# Side-chain replacements in a minibinder against putative phosphoserine phosphatase 2

The target was putative phosphoserine phosphatase 2 from Hydrogenobacter thermophilus.

Target sequence: MKRLYLVRHAQSEYNEKGIFQGRLDSDLTPLGFVQARLLAREFLKKKVDIIYSSPQRRAYKTALTISDMLGTQLVVDERLREMSFGEYEGKHFWSMLEAHKDVFLNWLSNPVKHPLPTQESMEEFEKRVRSFLEDVKSSHYQNMLIVAHGGTLHAIVCLLTGIGLENLWNIHMDNAGITEIHMEGEKSTLVYLNKLCHTRQLT

Starting binder sequence: MSEAEEIVEEFKNYIDNFNDNMSDEMKEALKRLLDLAMKIFGDELLKELKEIEKTAKSLKEIIRQLREVLEKLFVRKIM

The predicted pose of the binder on its target:
Amino acid sequence: MKRLYLVRHAQSEYNEKGIFQGRLDSDLTPLGFVQARLLAREFLKKKVDIIYSSPQRRAYKTALTISDMLGTQLVVDERLREMSFGEYEGKHFWSMLEAHKDVFLNWLSNPVKHPLPTQESMEEFEKRVRSFLEDVKSSHYQNMLIVAHGGTLHAIVCLLTGIGLENLWNIHMDNAGITEIHMEGEKSTLVYLNKLCHTRQLT
Amino acid sequence: MSEAEEIVEEFKNYIDNFNDNMSDEMKEALKRLLDLAMKIFGDELLKELKEIEKTAKSLKEIIRQLREVLEKLFVRKIM
């Protein structure tokens, strides 16, 4: 049986500012660094054989904080990058809604049926996530930690549980939230989604 | 009708009655966004809506605070 821990990166500057990031790169906030340290303390209690991270700074710095505390190998994987939102990257939330009402709301409801113009195609996105998951299934590591982004981690959940990518935005994960999936043969079990008790003292 | 459904309908009525430079298209978009937020965030949204009703002193203030709450929730989710 394999254990897969999914961690959404800690709070970034663009999270705080309400800006669509996608492939845009921003650093962790002061709160984000605190979240990353609390994540690392939580993972001291768990067996982690390897850490995979998105190359993007917000995910990499979260993963590096955990790797440094645990002494666990950290591997960067390009397939874990956030979905590209194309020309919408850098736009503020209300600017999107005001300028592109139906496009934006339809995308939130079903991103497979209603993709954003110029975004990374859902087919290419699914292909790279499935490619990563095939390597996870064939890996000799048993306990893996994956540090990435909302879209990418939601896709991992959708694909492993079989609910489909049309539900991409019907899953919620907070910054520094932990999700645990068990994999055995062709079966996957979602053990918990978006666990936050390790950050409770920040609220 | 549940408490959550009742509060969402109240806020839809607030949106419909708002007359300060919001188009009918934007009112419909905001109501759709509110429905999506309730499906996704559930009790977290409900708590925020109740707080708005307790503290806001005008329809303009209700709508302003509703927009702030919706932005906060969706920005955290998608960003």

All structures and effects on binding described here were computed, not measured.

## R32W and E71F

The first candidate, R32W with E71F, was less likely to bind than the start, by the model. In binder helix 2, R32 had formed a salt bridge with target D102 and a hydrogen bond with N106; tryptophan kept only the packing against L105. In helix 4, F71 still lay against target F93 and W94 but lacked glutamate's hydrogen bonds to H92 and W94. Lost polar bonds at either site may have mattered.

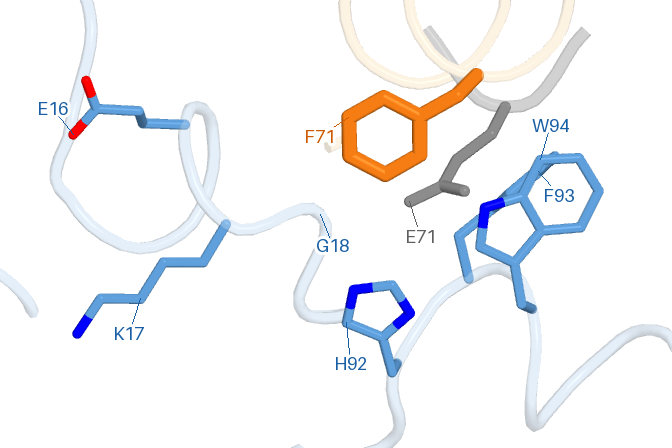
E71F, with the old side chain gray, the new one orange, and target residues including H92, F93 and W94 blue. Here and below, any dashes link polar atoms that lie close in one sampled model; the text goes by what most predictions agree on, which may be fewer bonds.

## I15V and E71Q

Pairing I15V with E71Q was predicted to be harmful. Binder position 15, in helix 1, had no lasting target contact in either form. Q71 left target H92 and W94 and bonded to the E16 backbone, and the binder shifted on the target. Neither replacement could be blamed alone.

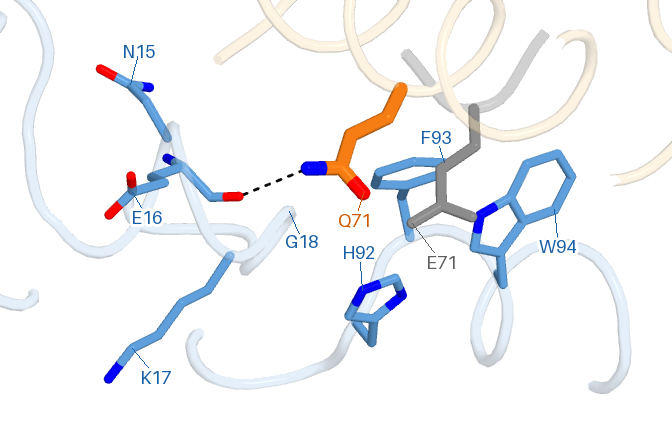
E71Q with target E16, G18, H92, F93 and W94.

## V75I and M79N

With V75I and M79N, the modelled chance of binding was about unchanged, and the start remained the running best. The larger I75, in helix 4, additionally reached target F20. At the binder's tail, N79 traded packing against target G18 and I19 for hydrogen bonds to the I19 and Q21 backbones. Gains and losses may have cancelled.

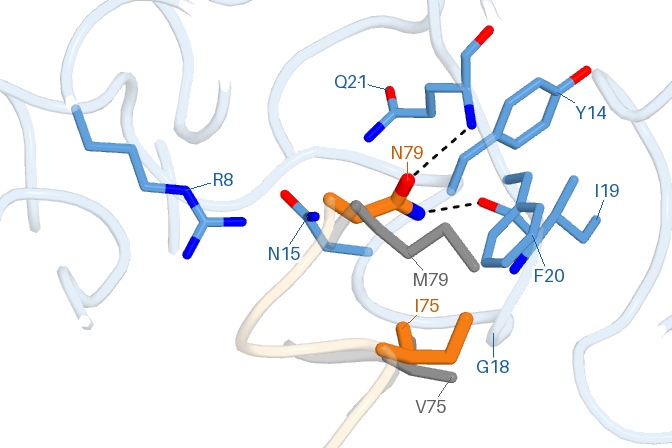
V75I and M79N with target G18, I19, F20 and Q21.

## R67Y and E71Y

The helix 4 replacements R67Y and E71Y were predicted to be slightly helpful, and both entered the running best. Y67 stayed against target W94 but gave up the salt bridge to E98. Y71 kept a hydrogen bond to target H92 and packed against H92, F93 and W94. A ring bearing a hydroxyl plausibly suited this aromatic, partly polar patch.

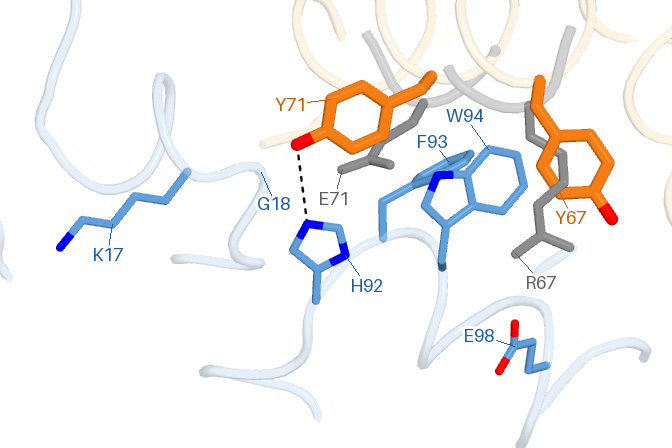
R67Y and E71Y with target H92, F93, W94 and E98.

## Y71Q and M79N

Combining Y71Q and M79N made binding less likely, by the model. Q71 hydrogen-bonded to target W94 but lost hold of H92. N79 bonded to the target backbone while surrendering methionine's packing against G18, I19 and F93. The new polar bonds apparently did not repay the lost packing.

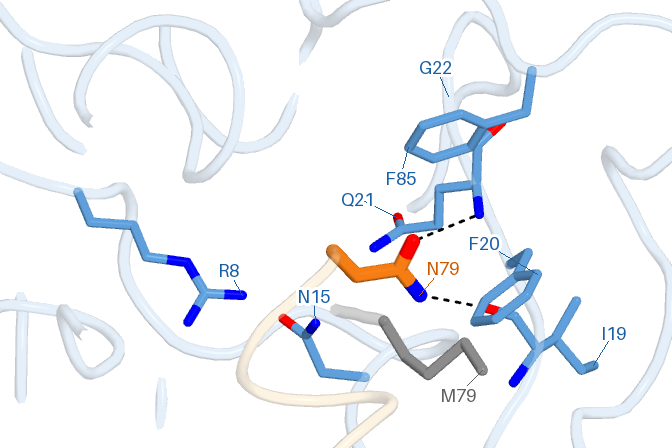
M79N with target R8, I19, F20 and Q21.

## Y71I and M79Y

The prediction for Y71I with M79Y was harmful. I71 still touched target F93 and W94, but its side chain could not hydrogen-bond to H92. Y79 preserved the tail's contacts, reached target H92 and bonded to the F93 backbone. The loss at binder position 71 may have outweighed those additions.

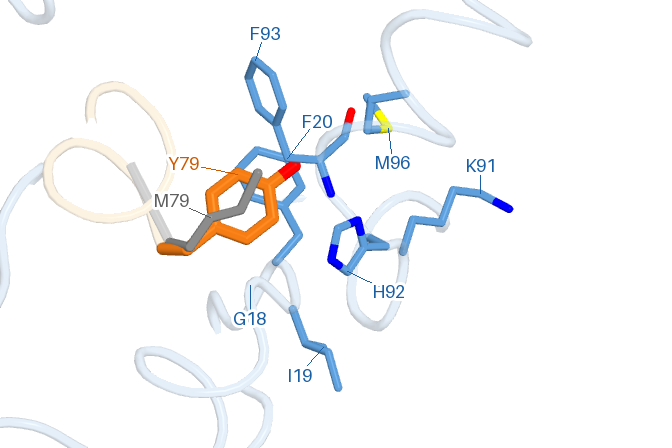
M79Y with target I19, F20, H92 and F93.

## F74Y and V75I

The candidate carrying F74Y and V75I was far less likely to bind, by the model. In helix 4, F74 had rested on target F93, and V75 on G18 and F93. The altered binder could not be placed reliably, leaving no new contacts to interpret. Earlier tolerance of I75 cast suspicion on the Y74 hydroxyl, although that test had a different background.

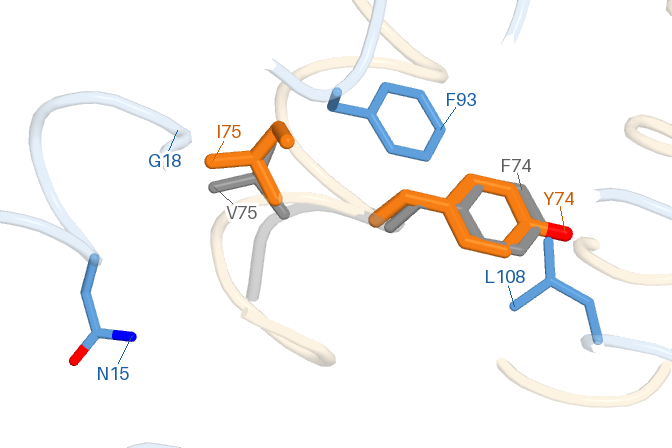
F74Y and V75I with target N15, G18, F93 and L108.

## I40Q and M79N

Together, I40Q and M79N were predicted to be harmful. In helix 2, I40 had only grazed target W169 and N170, whereas glutamine packed against W169 and bonded to its backbone. N79 again shed much of methionine's packing, and binder K77 lost its hold on target W169. The pair alone did not show which replacement was responsible.

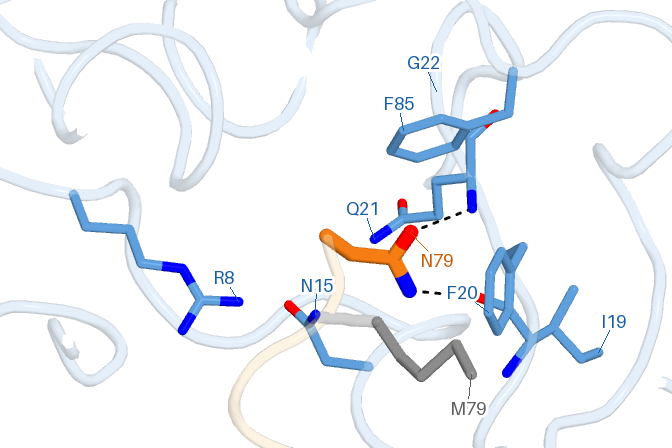
M79N with target N15, I19, F20 and Q21.

## A29E

The single replacement A29E was predicted to be very harmful. This small helix 2 residue had sat against target K101. Glutamate might seem a natural partner for lysine, but no dependable complex emerged. There may have been too little room for a longer, charged side chain.

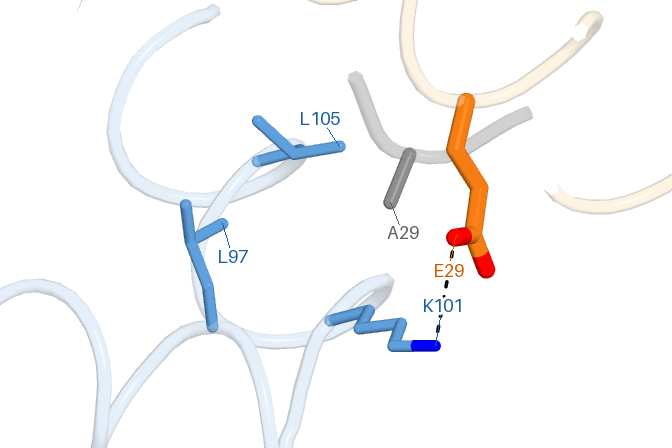
A29E with target L97, K101 and L105.

## Y71Q and M79I

Y71Q with M79I lowered the modelled likelihood of binding. I79 reproduced methionine's contacts, while Q71 held only target W94, losing H92 and F93. That pattern suggested the missing tyrosine as the larger cost.

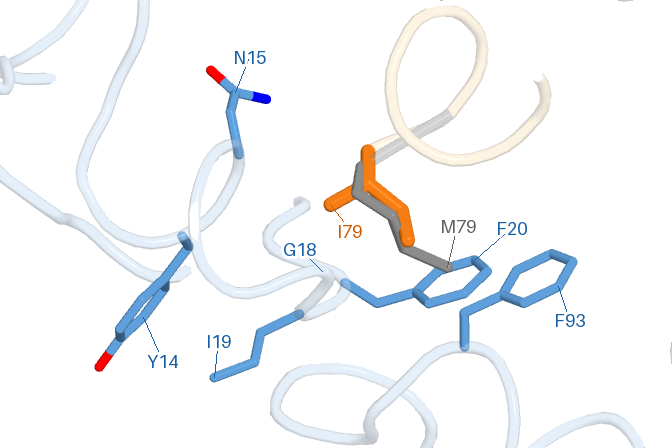
M79I with target G18, I19, F20 and F93.

## K39E and V75T

Introducing K39E and V75T was harmful in the prediction. Binder position 39, in helix 2, lost a marginal contact with target N170. T75 still met target G18 and F93, but brought a hydroxyl to a previously nonpolar contact. Binder R76 also lost its bonds to target H172 and D174, another possible cost.

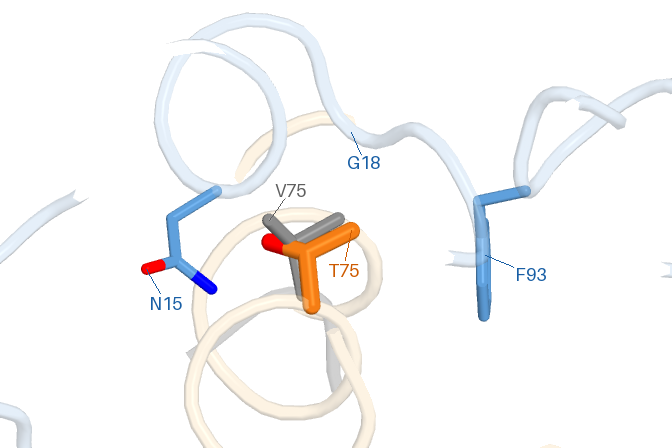
V75T with target N15, G18 and F93.

## L33M

By the model, L33M left the binder less likely to bind. Methionine kept this helix 2 position's contacts with target F93 and L105 and added L97. However, binder R32 lost its salt bridge to target D102, and binder L36 parted from target L108. The longer side chain may have unsettled its neighbours.

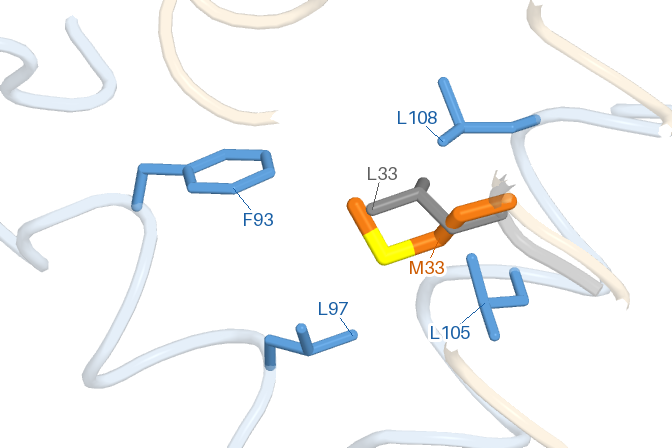
L33M with target F93, L97, L105 and L108.

## Y67R

The reversal Y67R was predicted to be harmless but no improvement, so the running best kept Y67. Arginine lay against target W94 just as tyrosine had, without regaining the E98 salt bridge. This implied that E71Y had supplied the earlier slight gain.

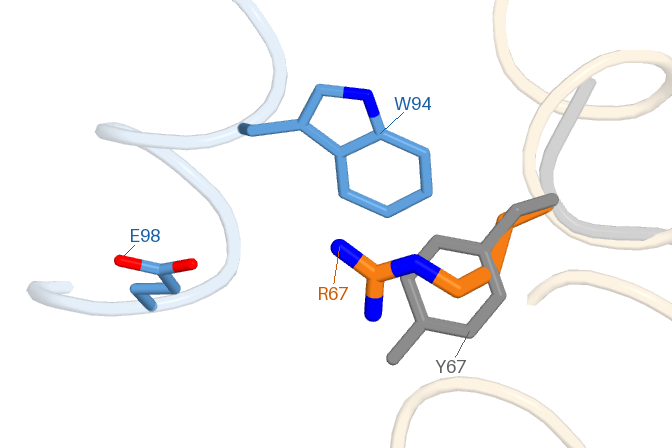
Y67R with target W94 and E98.

## R76N

R76N, in helix 4, was predicted to be harmful. Arginine had made a salt bridge with target D174, a hydrogen bond with H172 and, through its own backbone, a bond with R8. The short, neutral asparagine only brushed the target, and neighbouring binder K77 lost its bonds to the target W169 and I171 backbones. Reach and positive charge probably both mattered.

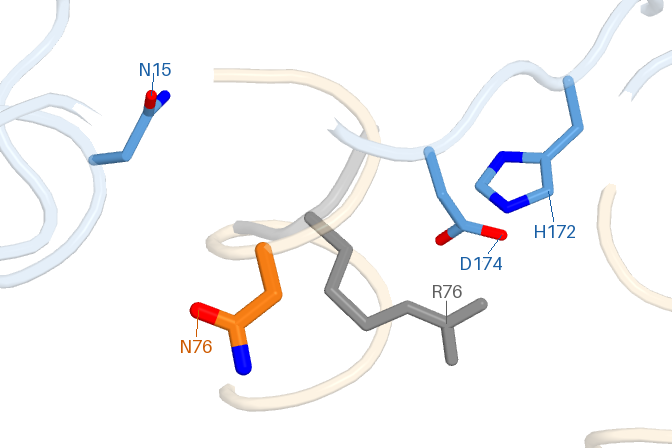
R76N with target N15, H172 and D174.

## I40Q

On its own, I40Q made binding more likely, by the model, and joined the running best. Where isoleucine had scarcely reached the target, glutamine hydrogen-bonded to the L108 backbone and packed against W169. Its amide seemed to put an underused position to work. The result also pointed to M79N as the liability in their earlier pairing.

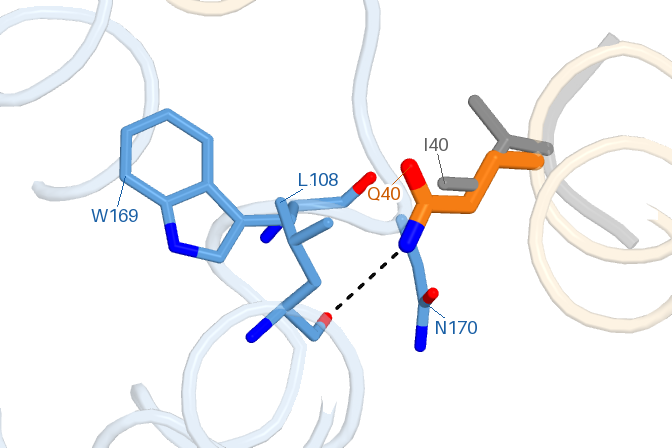
I40Q with target L108, W169 and N170.

## L46V and Y67R

L46V with Y67R was predicted to be slightly helpful, and both were carried forward. Binder position 46, in helix 3, made no persistent target contact before or after, and position 67 remained against target W94. The contacts did not explain the gain.

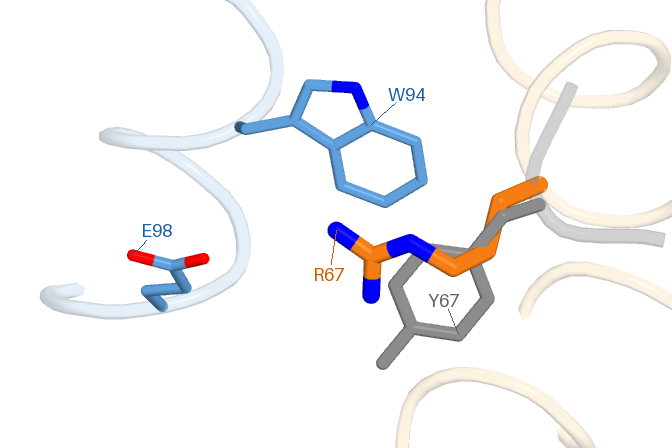
Y67R beside target W94 and E98.

## D35S and M38L

The candidate with D35S and M38L was about as likely to bind as the running best, by the model, and was not kept. Neither helix 2 position engaged the target steadily in either form, which probably explained the tolerance.

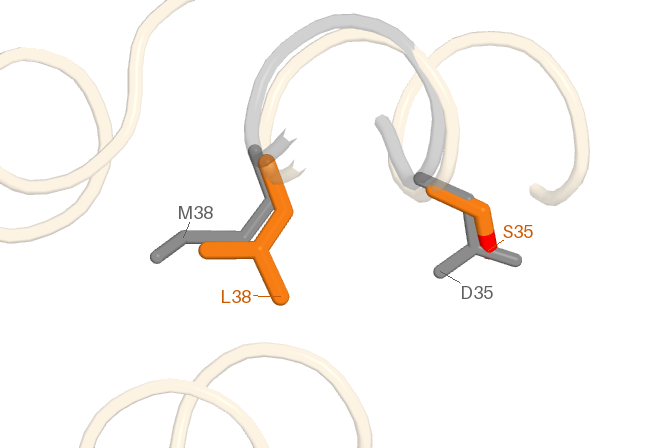
D35S and M38L, with no target residue near enough to be drawn.

## The final design: I40Q, L46V and E71Y

The overall best differed from the start by I40Q, L46V and E71Y, with position 67 back at arginine. It was far more likely to bind than the start, by the model, although confidence in its predicted interface was only moderate.

Final binder sequence: MSEAEEIVEEFKNYIDNFNDNMSDEMKEALKRLLDLAMKQFGDELVKELKEIEKTAKSLKEIIRQLREVLYKLFVRKIM

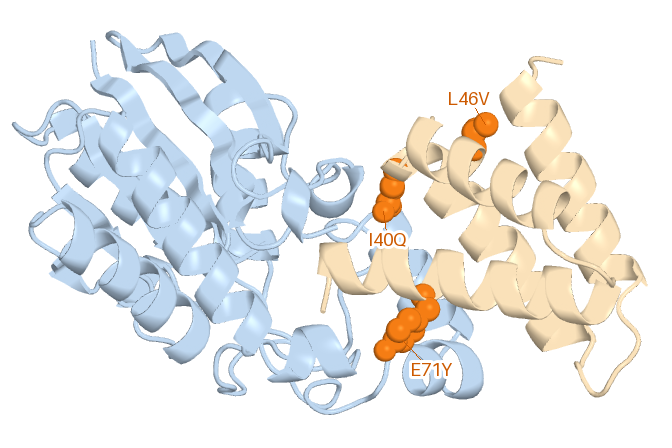
The final complex, with the target pale blue, the binder pale orange, and the I40Q, L46V and E71Y side chains as orange spheres.

## What the predictions favored

In binder helix 4, the predictions favored tyrosine at 71 against target H92, F93 and W94, nonpolar F74 and V75 beside target F93, and a long, positive R76 reaching target D174. Binder K77 and I78 held target W169, though neither was varied. The hydrophobic binder M79 covered target G18, I19 and F20, and position 67 accepted arginine or tyrosine.

In helix 2, they favored small A29 against target K101, R32 paired with target D102, leucine at 33 against target F93 and L105, and glutamine at 40 bonded to the target L108 backbone.

The replacements to avoid were A29E above all, then L33M and R76N, each predicted harmful alone. Evidence from pairs also argued against F74Y with V75I, K39E with V75T, removing Y71, and adding M79N to the improved binder. Extra contacts generally did not help when established packing or polar bonds were lost in exchange.